# Self-Study: A Nanobody on an ABC Transporter Domain

## The target and its site

The target is an ABC transporter domain-containing protein, and the sequence shown may be only one of its domains. Such domains typically use ATP to power transport across membranes.

Target sequence: MAAEVLLEARGLSKEYSAGTRVVDDVSFTIARGETLGLVGESGSGKSTVARMLLRLIEPSAGSLQYNGIDLLAAGPLQLRSMRRRMQIVFQDPFAALNPRMRVREILAEPFRIHGESHSATEGRLAAMLHEVDLEPEALNRFPHEFSGGQRQRINIARALALKPEFVVLDEPVSALDVSVGAQVVNLLKELQRTYGLTYLFISHSMPLVRYLCDRVAVMRHGRIVEIGNCVEVCDSPTHEYTRGLIAATPEIPHSISPNPM

The binder is a nanobody of 120 residues, numbered sequentially along the chain as shown.

Starting binder sequence: QVQLQESGGGLVQAGGSLRLSCAASGRTSRIIAIAWFRQTPGKEREFVAAILLDKGSKLYADSVKGRLTISRGNAKNTVSLQMNVLKPDDTAVYYCAAIERGLGGEYAYWGQGTQVTVSS

Predicted structure:
């Protein structure tokens, strides 16, 4: 079966001040059920691209289609509906979770924002934690009572509360130990397989990109310099910047596979 | 393809007890939790209690803690709600609901409900 295009970006650009483009003529597609990796050095424009895809930042130029719908022409009601289908998981799970809120309140937040607070019952919230391998007693605890990996599992559960189709993973494990991060990546991979989720995976870790992603786009100075099959780009890069990026990376592990417990 | 059947409702005097039962049948292998809700006329359904079927973990609304107890029933795929020291305010239609494995923890199946009436 041919892969269905879920998201298409053409000529996306962002300019914050005259003459300076943070993102410059970026084009790509993401197929339904696919993971596209987005890599590059700090300041390359990756996070700006991700936020433009969710219309958290308005593009200065280009076009953007999601499920065949023009996101840049979407009005407020249509955009609100699309944002239920599109979510982001941020880098720092401790900073992303309000430390003065119990987990029950954190997980209920998406329902409150969308006017559905009555749906955030205890049983529902416990089932959301079950999907990320956390026990329901977590509902009464505060973020500081959890490890970084557990906090990221809570953050993932919150992001999935409204059953999105597309999830941006913005450096989701960079603040975690390698082994803990691998467990979180394995959770994300299993959720994708089980529920058909589509990911944009932003990372500077080439081993994680090679493990999780189907294709990878390499960004430099606001532009994509190389895009293609992840294994091919990692093993046979065609752009000098990509070769330099890979050469600067320590030896890639043969496999990242946490012990099932 | 899951059916939920409530039983055990009825009329009881204040201070009395009732035991509600919810029996699940059909394709129950994907059910991860059974919950009880109640509804009085003119109000939204109110969560009462839930039990996760794998380990028996229990959850209660604050309004019912100490008076109502959810547990697995004696029969397979049965969940019970023991209701003690009943008050007139507990009068409602009680529904059981099942959460199927999936994102967002939605209640996929609902019973028809059973009336509980607590007289003074």
């Amino acid at each position: 079966m041919a892969a269905e295009v879920l998201l298409e970006a053409r000529g996306l650009s962002k300019e914050y001040s005259a003459g300076t483009r943070v993102v410059d003529d970026v084009s790509f597609t993401i197929a339904r059920g696919e993971t596209l990796g987005l890599v590059g050095e700090s300041g390359s424009g990756k996070s700006t691209v991700a936020r433009m895809l969710l219309r958290l930042i308005e593009p200065s130029a280009g076009s953007l289609q999601y499920n065949g719908i023009d996101l840049l022409a979407a009005g407020p009601l249509q955009l609100r509906s699309m944002r239920r289908r599109m979510q982001i998981v941020f880098q720092d799970p401790f900073a992303a979770l309000n430390p003065r809120m119990r987990v029950r309140e954190i997980l209920a937040e998406p329902f409150r924002i969308h006017g559905e607070s009555h749906s955030a019952t205890e049983g529902r919230l416990a089932a959301m934690l079950h999907e990320v391998d956390l026990e329901p007693e977590a509902l009464n605890r505060f973020p500081h009572e959890f490890s970084g990996g557990q906090r990221q599992r809570i953050n993932i559960a919150r992001a999935l509360a409204l059953k999105p189709e597309f999830v941006v993973l913005d450096e989701p494990v960079s603040a975690l130990d390698v082994s803990v991060g691998a467990q979180v990546v394995n959770l994300l991979k299993e959720l994708q397989r089980t529920y058909g989720l589509t990911y944009l995976f932003i990372s500077h870790s080439m081993p994680l990109v090679r493990y999780l992603c189907d294709r990878v786009a390499v960004m430099r100075h606001g532009r994509i310099v190389e895009i293609g099959n992840c294994v091919e780009v990692c093993d046979s890069p065609t752009h000098e910047y990509t070769r330099g990026l890979i050469a600067a990376t320590p030896e890639i592990p043969h496999s990242i596979s946490p012990n099932p417990m | 393809q899951v059916q939920l059947q409530e039983s055990g409702g009825g009329l009881v005097q204040a201070g009395g007890s009732l035991r509600l039962s919810c029996a699940a049948s059909g394709r129950t292998s994907r059910i991860i939790a059974i919950a009880w809700f109640r509804q009085t006329p003119g109000k939204e359904r109110e969560f009462v209690a839930a039990i996760l079927l794998d380990k028996g973990s229990k959850l209660y609304a604050d309004s019912v803690k100490g008076r109502l107890t959810i547990s697995r029933g004696n029969a397979k795929n049965t969940v019970s709600l023991q209701m003690n020291v009943l008050k007139p305010d507990d009068t409602a239609v009680y529904y059981c609901a099942a959460i199927e494995r999936g994102l967002g923890g939605e209640y996929a199946y609902w019973g028809q409900g059973t009336q509980v009436t607590v007289s003074s």

Every structure and every binding effect described here is inferred by computation; none has been observed in an experiment.

The site mixes greasy and charged surface. The target offers Ala127 and Pro136 as small nonpolar footholds, Arg124 and Lys163 as positive charges, and Glu135 as a negative one. At the start, the binder's Ile32 (CDR1) and Ile99 (CDR3) rest against the target's Ala127, Lys55 (CDR2) forms a salt bridge with Glu135, and Glu106 (CDR3) forms salt bridges with Arg124 and Lys163. Each candidate below is compared with the incumbent, the best design so far.

## The loops over Pro136 and Lys163

Q: How does replacing Leu52 to Ile in CDR2 and Gly105 to Thr in CDR3 change predicted affinity for the target?

A: It probably lowers it, so the starting design remains the incumbent. Residue 52 moves from the target's Pro136 to Ala126 and His130. Thr105 gains a backbone hydrogen bond to Arg124 and touches Ala127 and Met128, which Gly105 only grazed. Elsewhere, however, the binder's Glu106 loses its salt bridge with Arg124, and Tyr107 loses a hydrogen bond to that residue's backbone. Those polar losses may outweigh the gains, though the two replacements cannot be judged separately.

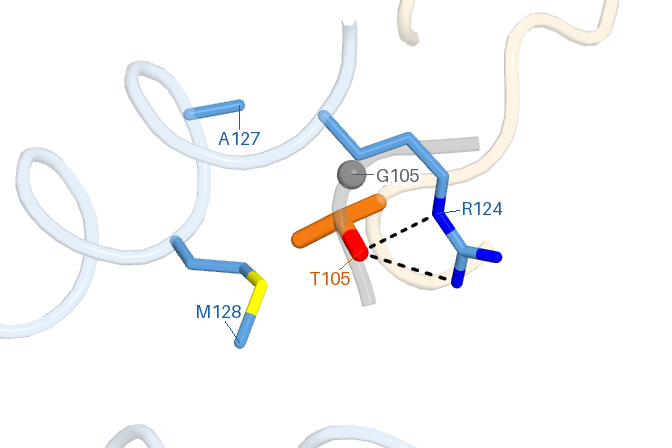
Close-up of Gly105 to Thr near the target's Arg124, Ala127 and Met128, with the old side chain gray, the new one orange and target residues blue. These views use one predicted model apiece and draw its polar contacts as dashes; the text follows the consensus of the predictions, so the two can differ.

Q: Will Ile32 to Glu in CDR1, with Leu103 to Tyr in CDR3, let the binder engage the target more strongly?

A: No, much less strongly by prediction; the incumbent stays. Ile32 touched the target's Ala127, while Leu103 lay against Leu160, Lys163 and Tyr195. The candidate has no dependable modelled placement, so its new contacts cannot be read. One plausible inference is that a charged Glu32 suits nonpolar Ala127 poorly.

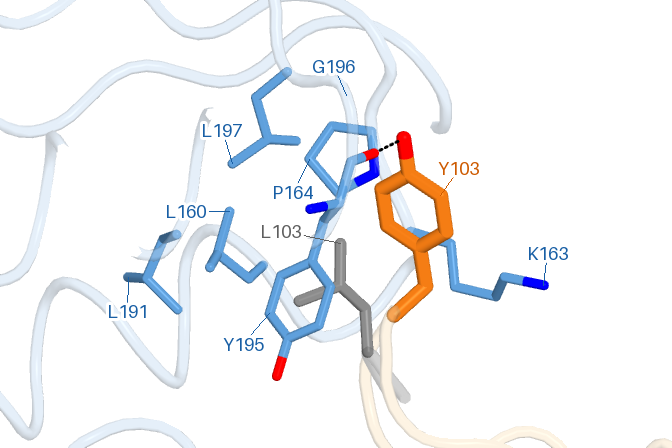
Close-up of Leu103 to Tyr with the target's Leu160, Lys163 and Tyr195 among the residues drawn.

Q: Predict the consequence of Leu52 to Ile, Gly104 to Pro and Gly105 to Thr, made together, for target engagement.

A: Probably weaker engagement, and the incumbent is kept. Ile52 again meets the target's Ala126 and His130. Pro104 gives up a backbone hydrogen bond to Arg124 but touches Leu160, Ala161 and Lys163, while Thr105 hydrogen-bonds with Arg124 and reaches Ala127 and Met128. The binder's Glu106 again loses its salt bridge with Arg124, a possible cost. With so many contacts gained, the picture does not fully explain the result.

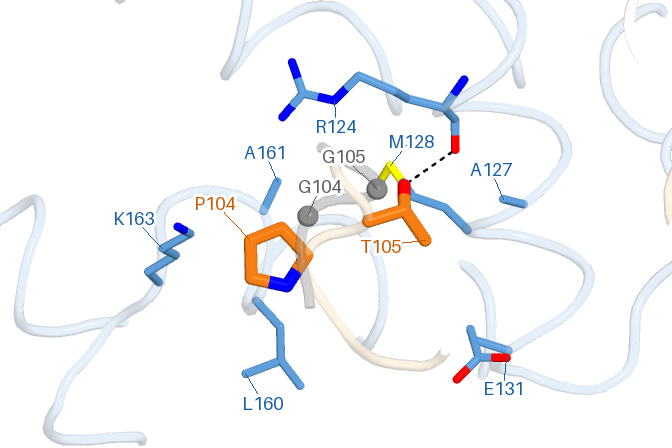
Close-up of Gly104 to Pro and Gly105 to Thr near the target's Arg124, Met128 and Lys163.

Q: Determine whether the variant with Ala50 to Leu in CDR2 and Leu103 to Tyr in CDR3 retains, exceeds, or falls short of the incumbent's predicted binding.

A: It falls far short in the prediction and is set aside. Leu50 now rests on the target's Gly123, which Ala50 only grazed. Tyr103 keeps Lys163 but loses Leu160 and Tyr195. The binder's Phe37, Phe47 and Tyr107 also each lose a contact. The larger, more polar Tyr103 may fit this pocket less well than Leu, but the pair does not isolate its effect.

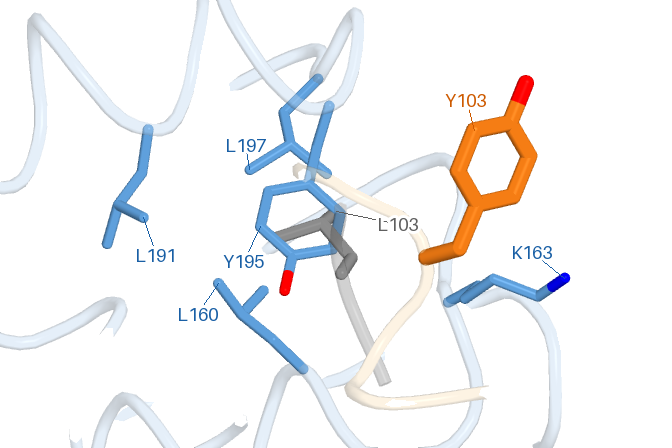
Close-up of Leu103 to Tyr near the target's Leu160, Lys163 and Tyr195.

## From CDR1 across to CDR3

Q: Is the effect of Ile32 to Trp in CDR1 and Tyr107 to Phe in CDR3 on predicted affinity positive, negative, or null?

A: Negative, and strongly so, by prediction; the incumbent is unchanged. Ile32 touched the target's Ala127, and Tyr107 hydrogen-bonded to Thr121 and to the backbone of Arg124. Phe has no hydroxyl, so it cannot replace those hydrogen bonds, a likely part of the loss. The modelled placement is unreliable, leaving the role of Trp32 open.

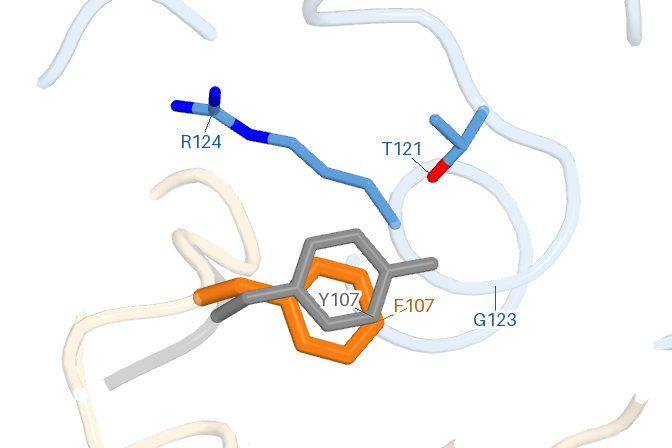
Close-up of Tyr107 to Phe near the target's Thr121, Gly123 and Arg124.

Q: How do Ala33 to Leu in CDR1, Leu52 to Ile in CDR2 and Leu103 to Asn in CDR3 together change predicted affinity for the target?

A: They probably raise it, and all three carry forward in a new incumbent. Leu33 touches the target's Gly123, where Ala33 had no steady contact. Ile52 keeps Pro136 and adds His130. Asn103 trades Leu103's contacts for a hydrogen bond to Lys163, and a polar amide plausibly suits that charged residue. The binder's Ile32 also reaches Glu131. Some contacts disappear, including Tyr107's hydrogen bond to the backbone of Arg124, and no single replacement can claim the credit.

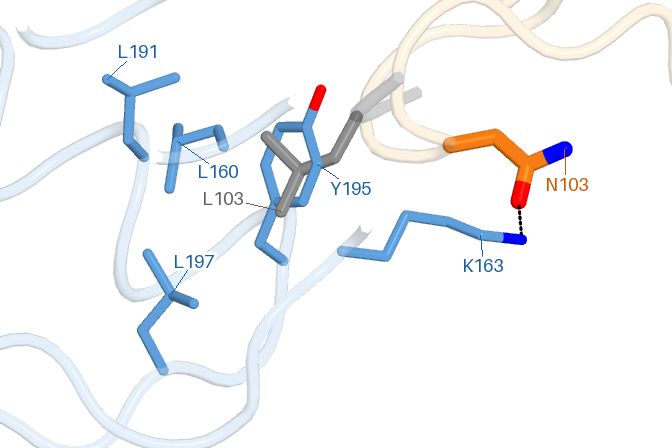
Close-up of Leu103 to Asn near the target's Leu160, Lys163 and Tyr195.

Q: Will Arg30 to Phe in CDR1, Leu59 to Val in CDR2 and Gly104 to Asp in CDR3 let the binder engage the target more strongly?

A: No, far less strongly by prediction, so the incumbent holds. Arg30 only brushed the target's Thr194, Leu59 touched Glu122, and Gly104 made backbone hydrogen bonds to Arg124 and Tyr195. The new placement cannot be trusted. A negative Asp might seem welcome near Arg124 and Lys163, so simple charge matching does not account for the drop.

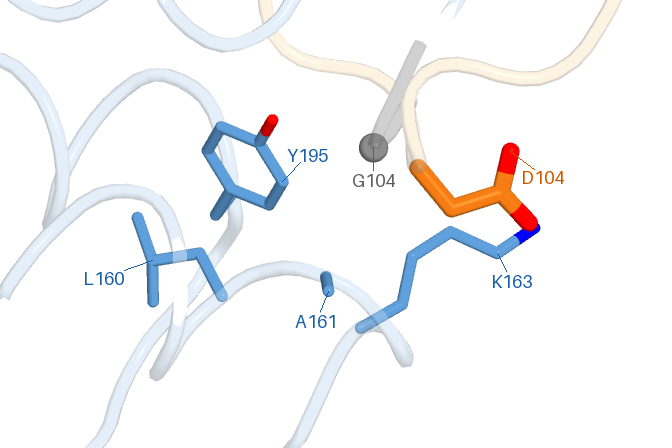
Close-up of Gly104 to Asp, laid onto the earlier design's pose, near the target's Leu160, Ala161, Lys163 and Tyr195.

## The charged patch facing CDR3

Q: Predict the consequence of Gly105 to Thr and Glu106 to Lys for target engagement.

A: Probably weaker engagement; neither replacement is kept. Thr105 gains a backbone hydrogen bond to the target's Arg124 and a firmer contact with Ala127. Glu106 had touched Arg124 and formed a salt bridge with Lys163, whereas Lys106 only grazes Arg124. Putting a positive side chain opposite positive Lys163 removes that attraction, a likely cost. The binder's Arg101 gains a salt bridge with Glu131, but apparently not enough to compensate.

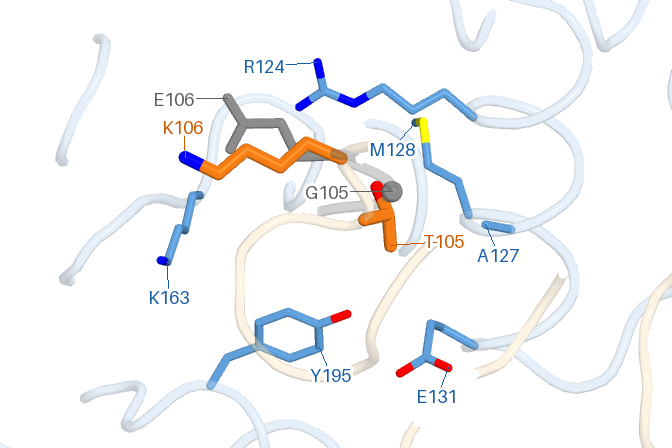
Close-up of Gly105 to Thr and Glu106 to Lys near the target's Arg124, Glu131 and Lys163.

Q: Determine whether the variant with Lys58 to Thr in CDR2 and Gly104 to Pro in CDR3 retains, exceeds, or falls short of the incumbent's predicted binding.

A: It exceeds it in the prediction, and both replacements carry forward. Residue 58 has no steady target contact before or after. Pro104 loses backbone hydrogen bonds to the target's Arg124 and Tyr195, but now touches Ala127, Met128, Glu131 and Tyr195. Its nonpolar ring plausibly suits Ala127 and Met128. The binder's Glu106 loses its salt bridge with Lys163 along the way.

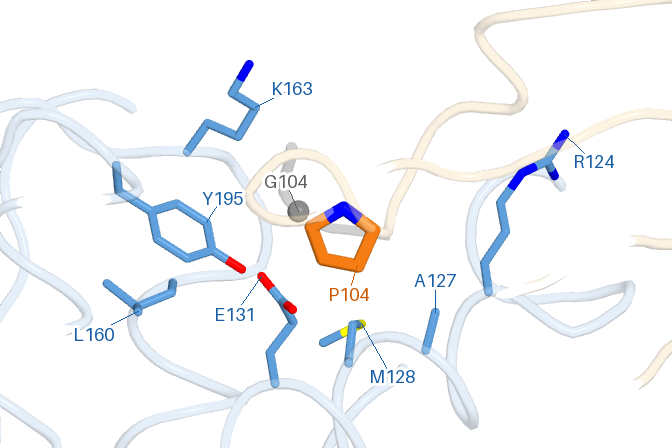
Close-up of Gly104 to Pro near the target's Ala127, Met128, Glu131 and Tyr195.

Q: Is the effect of Ser57 to Thr in CDR2 and Gly102 to Glu in CDR3 on predicted affinity positive, negative, or null?

A: Negative, by a large predicted margin; the incumbent remains. Ser57 hydrogen-bonded to the target's Glu135 and touched Pro136, while Gly102 made a backbone hydrogen bond to Glu131. Glu102 would bring negative charge close to negative Glu131, a plausible source of repulsion. No trustworthy placement exists to confirm it.

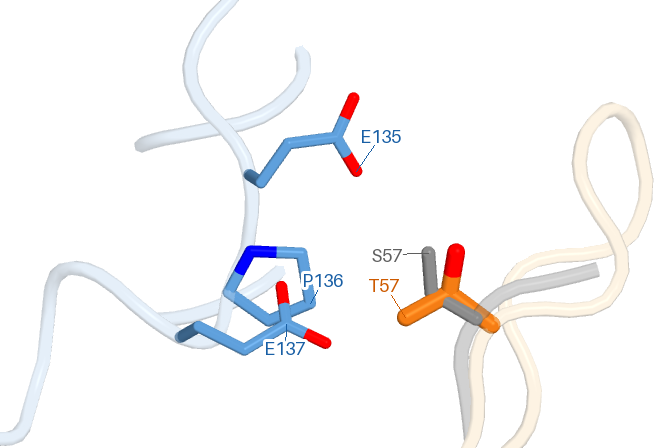
Close-up of Ser57 to Thr near the target's Glu135, Pro136 and Glu137.

Q: How do Ile52 to His in CDR2, with Arg101 to Pro and Tyr107 to Asn in CDR3, change predicted affinity for the target?

A: They probably lower it greatly, and none is retained. Ile52 touched the target's His130 and Pro136, Arg101 touched Thr194, and Tyr107 hydrogen-bonded to the backbone of Glu122 while resting on Arg124. Asn lacks Tyr's broad aromatic ring, so the contact with Arg124 probably suffers. The placement is uncertain, and the three effects cannot be separated.

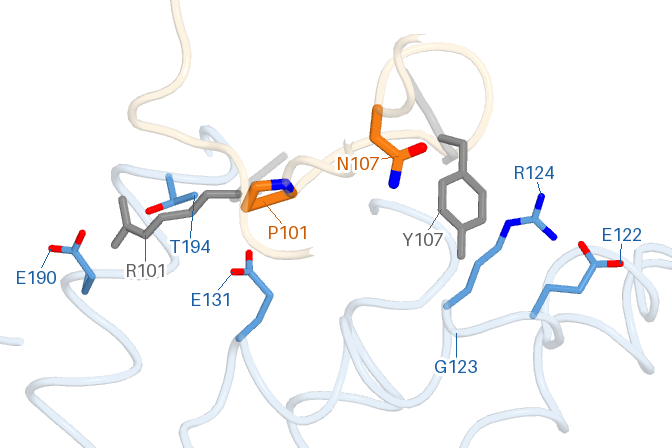
Close-up of Arg101 to Pro and Tyr107 to Asn, laid onto the earlier design's pose, near the target's Glu122, Arg124 and Thr194.

Q: Will Gly105 to Thr and Glu106 to Lys, now made beside Pro104, let the binder engage the target more strongly?

A: Yes, more strongly by prediction, and both join the incumbent. Thr105 keeps the backbone hydrogen bond to the target's Arg124 and adds contacts with Phe111 and Met128. Residue 106 merely grazes Arg124 before and after. Earlier, this pair cost a salt bridge with Lys163; here Glu106 no longer has one to lose, which may explain the different result.

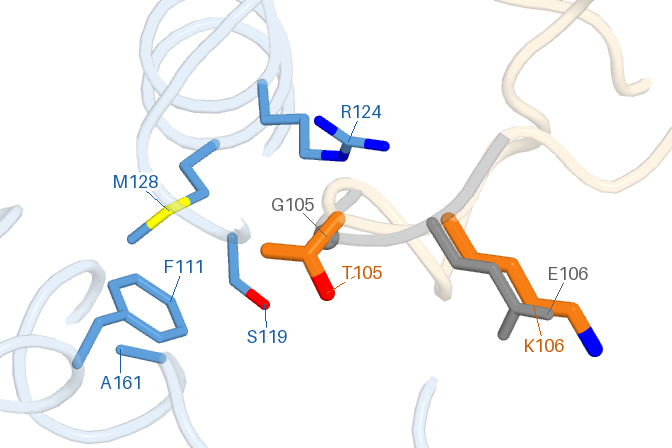
Close-up of Gly105 to Thr and Glu106 to Lys near the target's Phe111, Arg124 and Met128.

## The nonpolar patch around Ala126 and Ala127

Q: Predict the consequence of Ile32 to Leu in CDR1 and Ile99 to Val in CDR3 for target engagement.

A: Probably much weaker engagement, so the incumbent stands. Leu32 preserves the contacts with the target's Ala127, His130 and Glu131. Val99, being smaller, only skims Ala127, and the binder's Arg101 loses Thr194. These changes point the right way but look modest beside so large a predicted drop.

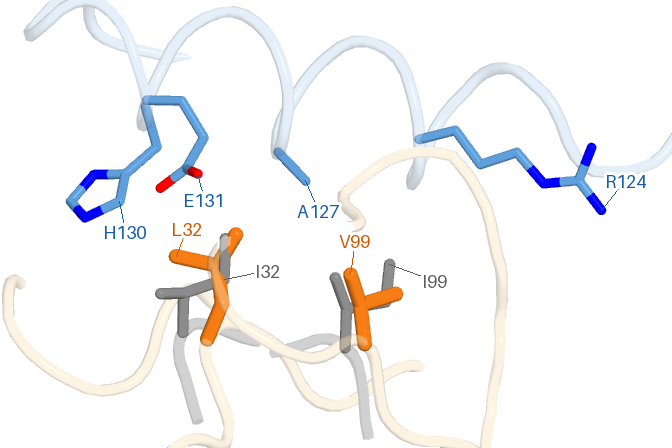
Close-up of Ile32 to Leu and Ile99 to Val near the target's Ala127, His130 and Glu131.

Q: Determine whether the variant with Ile52 to Val and Leu59 to Gly, both in CDR2, retains, exceeds, or falls short of the incumbent's predicted binding.

A: It falls far short by prediction, and the incumbent is unchanged. Ile52 touched the target's Ala126 and His130; Leu59 lightly met Gly123, Ala126 and Pro136. Val is smaller than Ile, and Gly has no side chain to offer, so nonpolar contact is probably lost. The placement is too uncertain to show how much each matters.

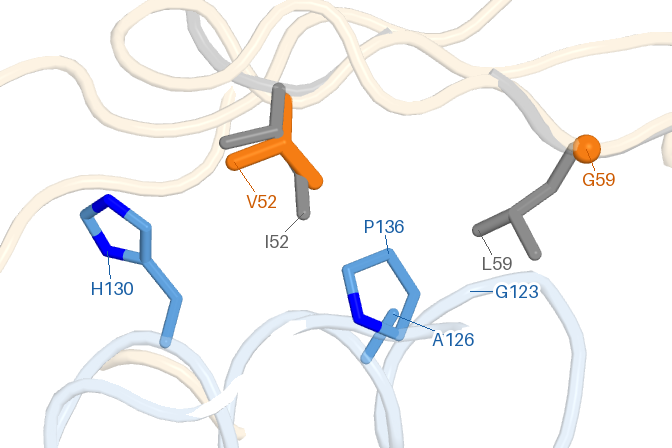
Close-up of Ile52 to Val and Leu59 to Gly, laid onto the earlier design's pose, near the target's Gly123, Ala126, His130 and Pro136.

## The best design and what this target wants

The overall best is the incumbent completed by Thr105 and Lys106. It also carries Leu33, Ile52, Thr58, Asn103 and Pro104, and is predicted to bind far more strongly than the start.

Final binder sequence: QVQLQESGGGLVQAGGSLRLSCAASGRTSRIILIAWFRQTPGKEREFVAAIILDKGSTLYADSVKGRLTISRGNAKNTVSLQMNVLKPDDTAVYYCAAIERGNPTKYAYWGQGTQVTVSS

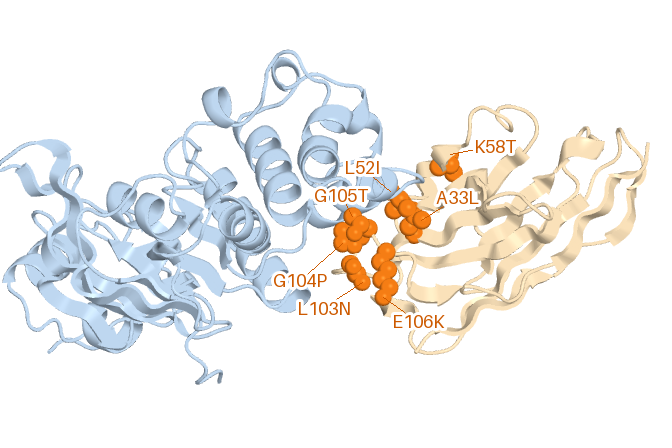
The whole final complex, with the target pale blue, the binder pale orange and the side chains that differ from the start shown as orange spheres.

The predictions favor nonpolar side chains at binder positions 32, 52 and 99, facing the target's Ala126, Ala127 and His130. Ile is the safest choice at all three, since every set that moved away from it scored as a large loss, though always with other replacements present. Position 107 favors Tyr, which offers both a ring and a hydroxyl; the sets with Phe or Asn there fared far worse.

At position 103, polar Asn suits the target's Lys163, while Tyr appeared only in poor combinations. Position 104 favors Pro over Asp, but Pro's value depends on its surroundings, as does Thr's at 105. Lys at 106 looks acceptable only once Glu106 has no salt bridge to lose.

In CDR2, Asp54 hydrogen-bonds to the target's His130, and Lys55 pairs with Glu135. Neither was varied, so keeping them is simply prudent. Ser57 and Gly102 also merit caution: changing them together was predicted to be costly, and acidic side chains near the target's Glu131 are best avoided.